# Point mutations in a nanobody against a gamma-butyrobetaine hydroxylase-like domain

Target, a gamma-butyrobetaine hydroxylase-like N-terminal domain-containing protein: MTTSTPNVTDLKLKRKSRILEISFDNGEQYQLTCEMLRVYSPSAEVHGHGNPKLVTHKKNVNITRIEPVGNYAVKIVFDDGHDTGLFSWQVLYDLATHQVELWEKYLARLRAEKASREPLIAMNIKYN

Starting nanobody (VHH), numbered sequentially along the chain: EVQLVESGGGLVQAGGSLRLSCVASGITSPGFLMAWYRQPPGNERDWVATINGRSTTYADSVKGRFTVSRDNAKNTLYLQMNSLEPEDTATYYCWDLLENIWGQGTLVTVSS

The site spanned a target strand running from Gly27 to Thr33, nearby Ser17 and Ile19, and a helix bearing Gln99, Val100 and Trp103. Initially, the binder's CDR2 and Phe32 met the strand, while CDR3, Ala35, Tyr37 and Thr50 faced the helix. No design was made or assayed; all structures and binding effects were computed. Each design carried one new binder mutation and was compared with the incumbent, the best design up to that point.

## 1. M34Q

Met34, in CDR1, had no stable contact with the target. Our calculations indicated that glutamine here favored complex formation, and M34Q was carried forward. Gln34 made no stable contact either, but binder Phe32 gained packing on target Leu32, while Tyr37 and Trp95 lost target Glu104 and Thr50 lost target Val100. The benefit was presumably indirect, perhaps through the seating of CDR1.

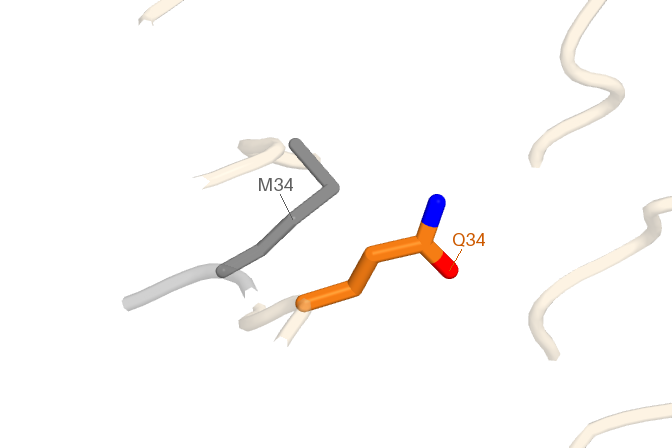
M34Q, with the old side chain gray and the new one orange; target residues are blue in the close-ups, but none lay near enough to be drawn here. These views use one predicted model apiece and draw its polar contacts as dashes; the text counts only contacts that most of the models share.

## 2. E99S

Glu99, in CDR3, likewise lacked a lasting target contact. Predicted binding placed E99S above the incumbent, which it replaced. The small, uncharged serine also stayed clear of the target, so the contacts did not explain the gain.

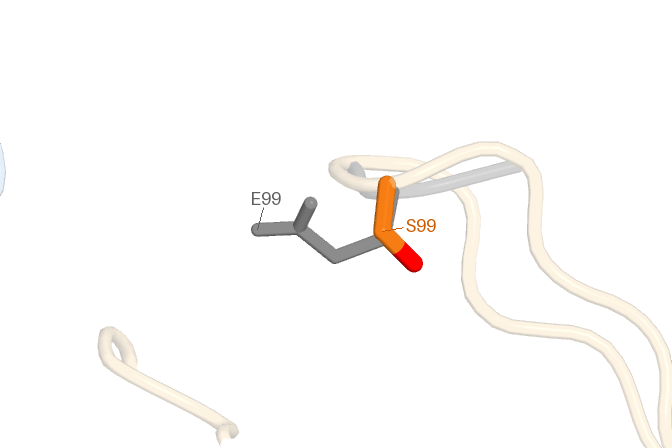
E99S, with no target residue near enough to be drawn.

## 3. G31A

Gly31, in CDR1, only grazed target Gln31. G31A was predicted to lose affinity. Alanine added no real contact, and binder Leu97 lost its packing on target Gln99. The loop may need a backbone conformation that glycine adopts more easily.

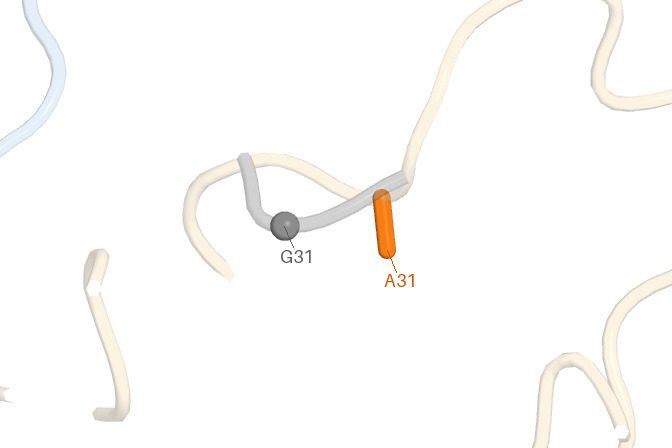
G31A, with the old binder laid onto the new pose and no target residue in drawing range.

## 4. S55R

Ser55, in CDR2, hydrogen-bonded to the backbone of target Gln29 and packed on Tyr30. For modelled binding, S55R was strongly detrimental. The variant could not be placed reliably on the target. A long, charged side chain probably could not fit where serine sat so close to the strand.

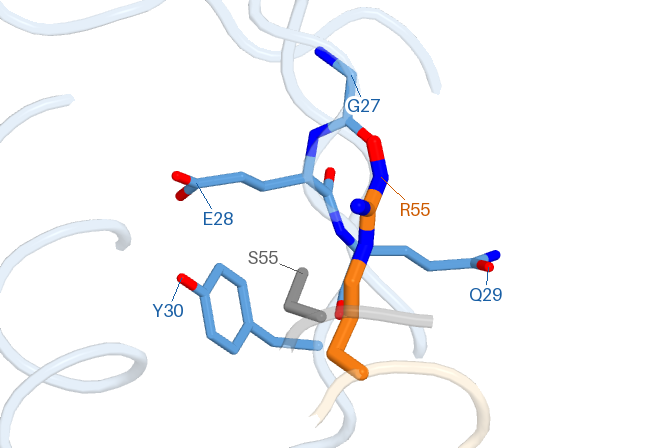
S55R with target Gly27, Glu28, Gln29 and Tyr30.

## 5. G53Y

Gly53, in CDR2, lightly touched target Gln29. Calculations indicated that G53Y disfavored complex formation. Tyrosine packed on target Glu21, Gln29, Tyr30 and Gln31, and binder Tyr37, Thr50 and Trp95 gained helix contacts. However, binder Phe32 lost its backbone hydrogen bond to target Gln31, and Arg54 lost its bonds to the backbone of target Gly27 and Gln29. The added packing apparently did not repay these losses.

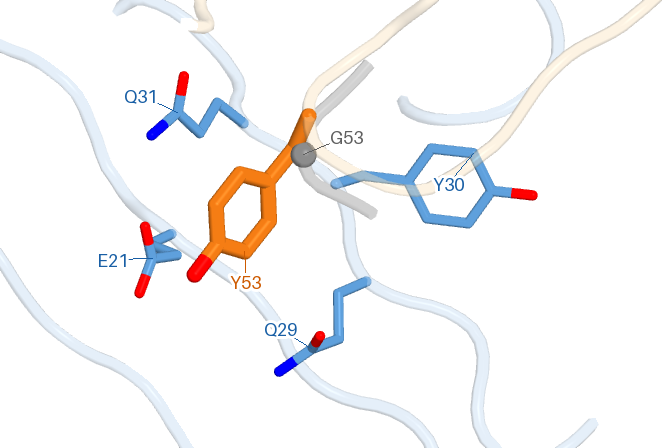
G53Y with target Glu21, Gln29, Tyr30 and Gln31.

## 6. G31S

Gly31, at the edge of target Gln31, was next changed to serine. Predicted binding put G31S far below the incumbent. Serine still only brushed Gln31. Binder Tyr37 and Thr50 gained helix contacts, but Phe32 lost its backbone bond to target Gln31 and its packing on Gln99, and Arg54 lost its backbone bond to target Gln29. Together with G31A, this suggested that even a small side chain unsettled the loop.

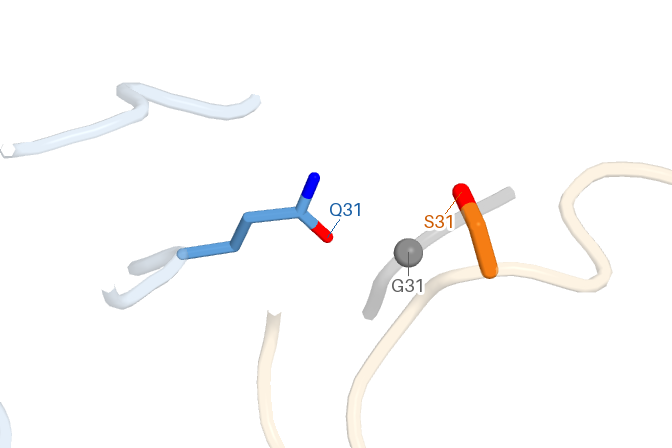
G31S with target Gln31.

## 7. L97F

Leu97, in CDR3, packed on target Gln99 and Trp103. L97F was predicted to gain affinity and became the incumbent. Phenylalanine kept both contacts and added target Val100, although binder Phe32 lost Gln99. The broader aromatic ring probably covered this largely nonpolar patch of helix more fully.

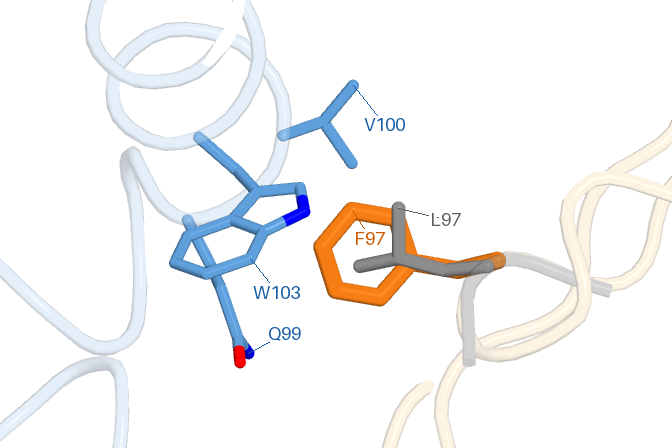
L97F with target Gln99, Val100 and Trp103.

## 8. L33F

Leu33, in CDR1, packed on target Val100. In terms of computed binding, L33F was highly detrimental. No dependable pose emerged. The space beside Val100 may have accommodated leucine but not a larger, rigid ring.

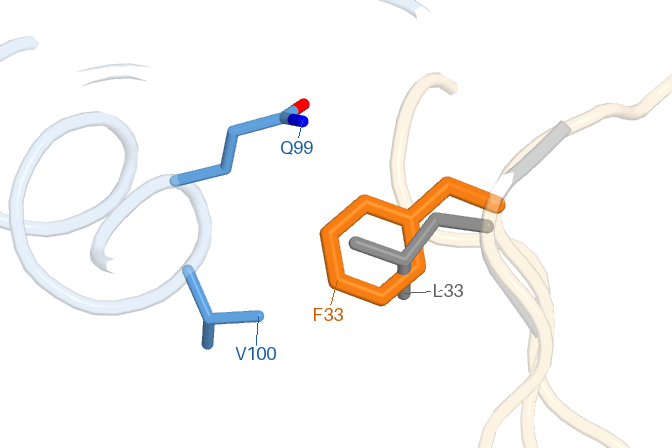
L33F with target Gln99 and Val100.

## 9. S55M

Methionine replaced Ser55, which bonded to the target's Gln29 backbone and lay against Tyr30. Our calculations indicated that S55M strongly disfavored complex formation. Met55 packed on target Glu28 and Tyr30 but could not supply the hydroxyl's hydrogen bond, and binder Arg54 lost its backbone bond to Gln29. Nonpolar packing seemed a poor substitute.

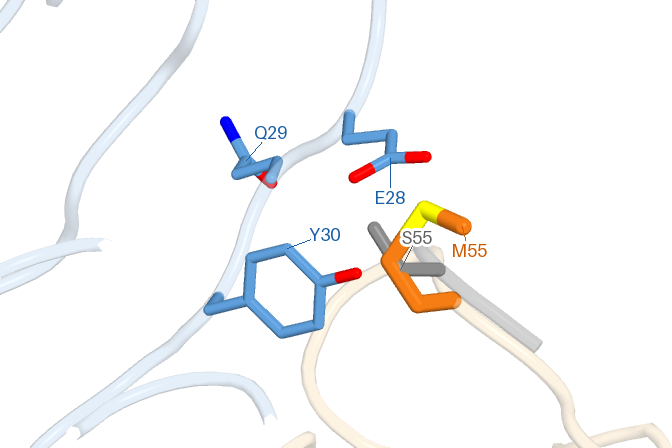
S55M with target Glu28, Gln29 and Tyr30.

## 10. N52W

Asn52, in CDR2, packed on target Tyr30 and hydrogen-bonded to the Gln31 backbone. Modelling placed N52W far below the incumbent. The binder adopted a different pose, with tryptophan bonded to the backbone of target Tyr40 and packed on Tyr40, Pro42, Val91 and Leu95. The indole was probably too large for the original site.

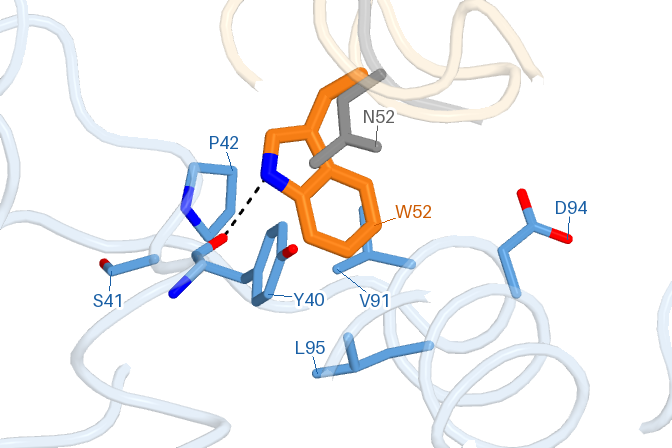
N52W, with the old binder laid onto the new pose, and target Tyr40, Pro42, Val91 and Leu95.

## 11. R54S

Arg54, in CDR2, hydrogen-bonded to the backbone of target Gly27, packed on Gln29 and paired with Gln29 backbone to backbone. R54S was predicted to lose much affinity. Only the backbone pairing survived, which suggested that arginine's reach was needed both to lie along Gln29 and to bond to Gly27.

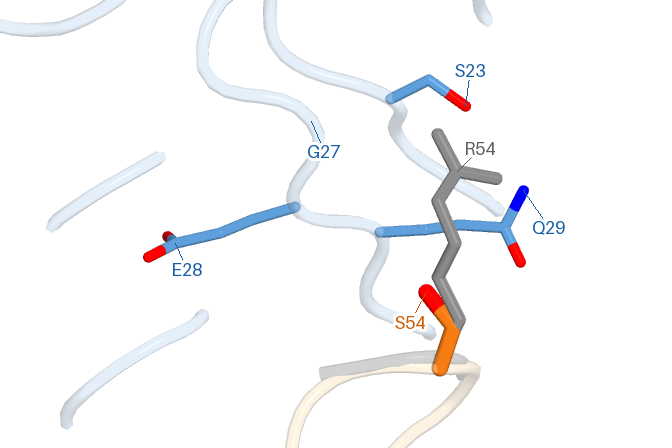
R54S with target Ser23, Gly27, Glu28 and Gln29.

## 12. S29I

Ser29, in CDR1, made only glancing contact with target Ser17 and Ile19. As far as predicted binding went, S29I was neutral, and the incumbent stayed. Isoleucine packed on both residues, but burying surface at this apparently peripheral position seemed to bring little.

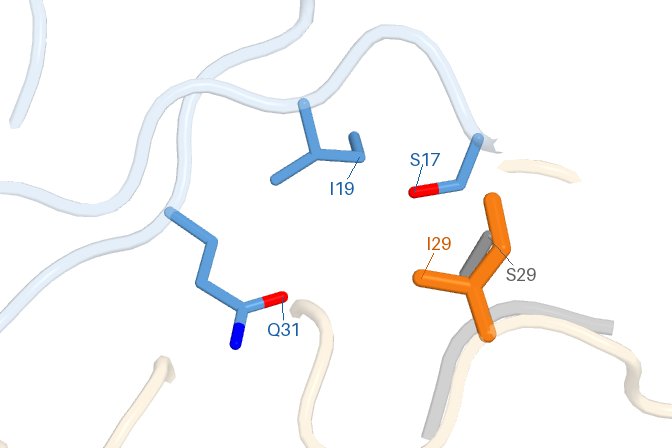
S29I with target Ser17, Ile19 and Gln31.

## 13. S29D

The same serine, loosely adjoining target Ser17 and Ile19, was changed to aspartate. Calculations indicated that S29D was neutral toward complex formation, and it was not retained. Aspartate hydrogen-bonded to Ser17 and packed on Ile19. The cost of shedding water from the carboxylate may have offset the new bond.

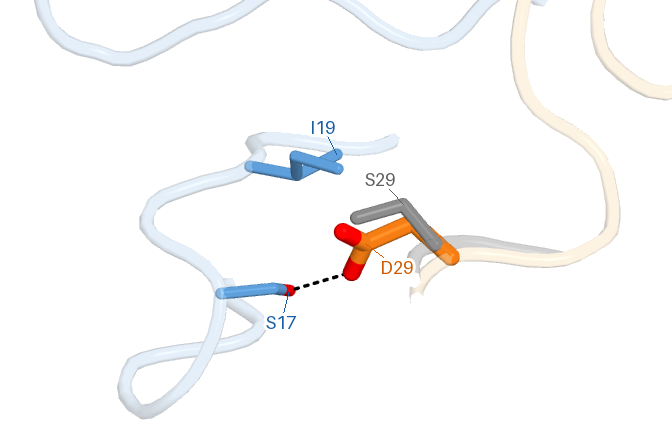
S29D with target Ser17 and Ile19.

## 14. N52S

Serine replaced Asn52, the partner of target Tyr30 and the Gln31 backbone. Predicted binding put N52S far beneath the incumbent. Serine merely skimmed target Gln29, Tyr30, Gln31 and Gln99. Binder Leu33 gained target Gln99, but Arg54 lost its backbone bond to Gln29. Serine was probably too short to hold the strand as asparagine had.

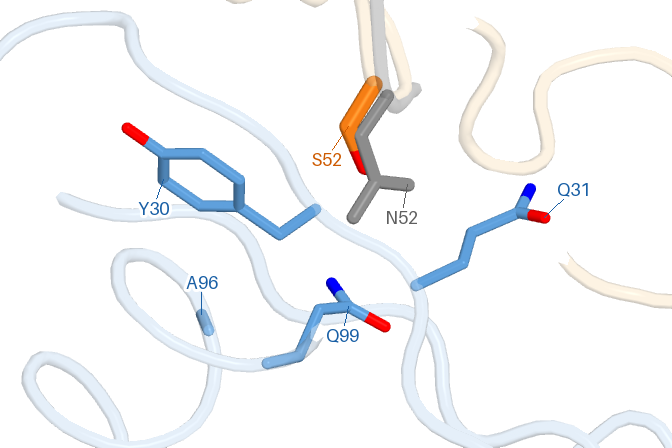
N52S with target Tyr30, Gln31, Ala96 and Gln99.

## 15. S55Y

Ser55, with its bond to the target's Gln29 backbone and its packing on Tyr30, was changed to tyrosine. The variant was expected to suffer a large loss of affinity. Its placement on the target was uncertain. Tyrosine retains a hydroxyl, but presumably held it too far out on too bulky a ring.

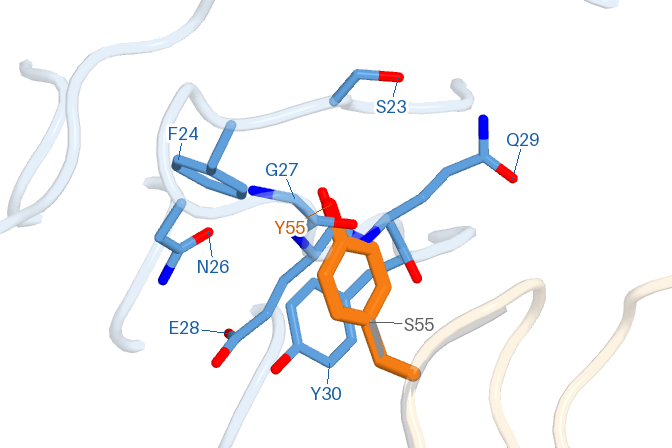
S55Y laid onto the earlier design's pose, with target residues including Gly27, Glu28, Gln29 and Tyr30.

## 16. W95Y

Trp95, in CDR3, packed on target Val100. For modelled binding, W95Y was severely detrimental. Tyrosine made no stable target contact, and binder Phe97 lost target Gln99 and Trp103, although Phe32 and Leu33 gained Gln99. The larger indole may have both reached Val100 and supported Phe97 against the helix.

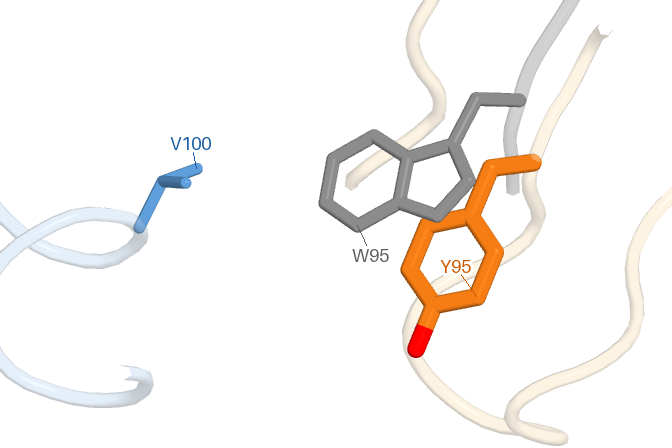
W95Y with target Val100.

## 17. S55R

S55R was tried again, now alongside Phe97, removing the serine that engaged target Gln29 and Tyr30. Our calculations again indicated that it strongly disfavored complex formation. No reliable pose was found, consistent with a lack of room at position 55 in either background.

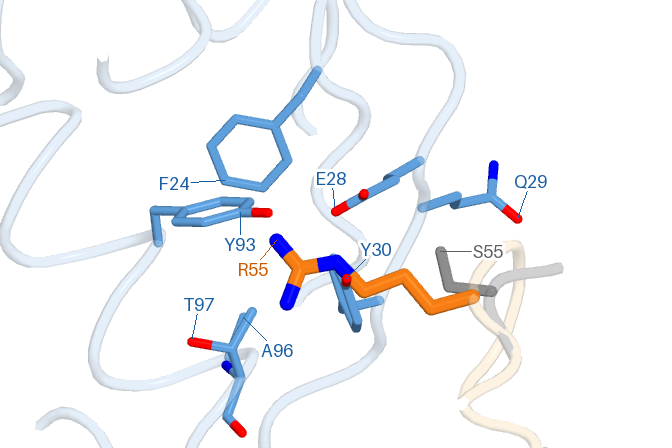
S55R laid onto the earlier design's pose, with target residues including Glu28, Gln29, Tyr30 and Tyr93.

## 18. N52D

Aspartate, similar in shape but charged, replaced Asn52 against target Tyr30 and the Gln31 backbone. Modelling placed N52D below the incumbent, by less than N52W or N52S. Aspartate kept both contacts and hydrogen-bonded to target Gln99, on which binder Leu33 now packed. However, binder Phe32 and Arg54 lost their backbone bonds to the strand. The size seemed suitable, but a carboxylate, which cannot donate hydrogen bonds as the amide does, may have disturbed the surrounding network.

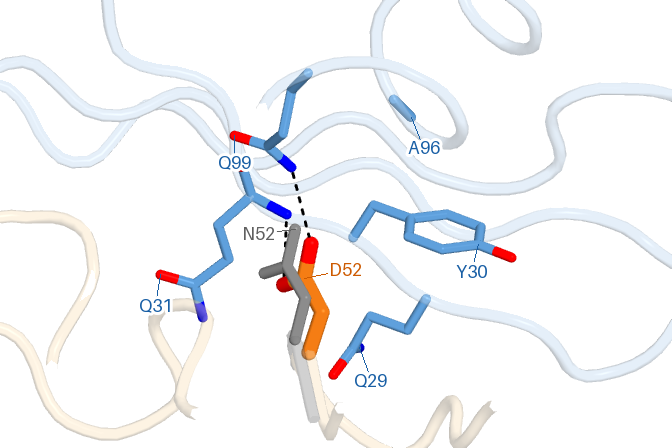
N52D with target Gln29, Tyr30, Gln31, Ala96 and Gln99.

## 19. S29R

Arginine replaced Ser29, which had scarcely touched target Ser17 and Ile19. S29R was predicted to lose affinity. Arginine packed on Ile19 but came close to target Arg18. Repulsion between like charges would explain why it fared worse than isoleucine or aspartate.

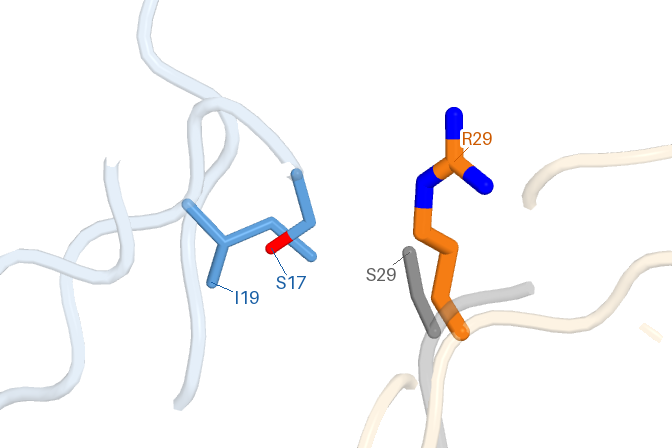
S29R with target Ser17 and Ile19.

## The best design

The best design combined M34Q, E99S and L97F. It was predicted to bind far better than the starting nanobody, and its interface was modelled with confidence.

Final sequence: EVQLVESGGGLVQAGGSLRLSCVASGITSPGFLQAWYRQPPGNERDWVATINGRSTTYADSVKGRFTVSRDNAKNTLYLQMNSLEPEDTATYYCWDFLSNIWGQGTLVTVSS

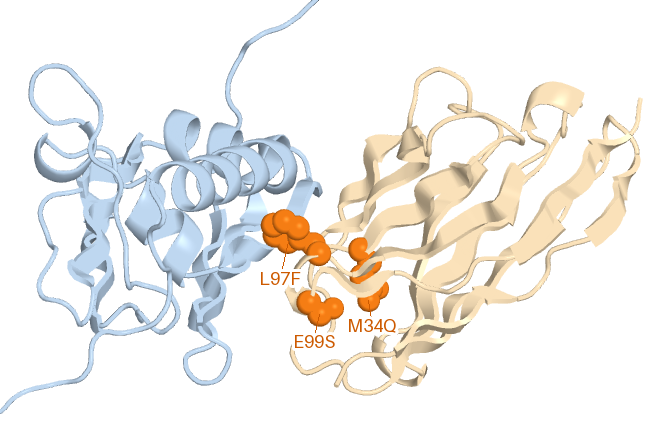
The final complex, with the target pale blue, the binder pale orange and the side chains that differ from the start as orange spheres.

## What the predictions favored

Along the target's strand, the predictions favored a close set of hydrogen bonds to the backbone. These called for a neutral amide at binder position 52 (to Gln31), a long arginine at 54 (to Gly27, with backbone pairing to Gln29) and a small hydroxyl at 55 (to Gln29). Binder Phe32, never mutated, added a backbone bond to target Gln31 and packed on Ile19, Gln31, Leu32 and Thr33.

Against the helix, they favored fitted hydrophobic side chains: leucine at binder position 33 and tryptophan at 95 on target Val100, and phenylalanine at 97 across Gln99, Val100 and Trp103. Glutamine at 34 and serine at 99 were preferred without direct contact.

The predictions argued against replacing the binder's glycines at 31 and 53, adding bulk at 33, 52 or 55, shrinking 52, 54 or 95, and placing a negative charge at 52 or a positive one at 29, near target Arg18. Extra contacts did not make up for lost hydrogen bonds to the strand.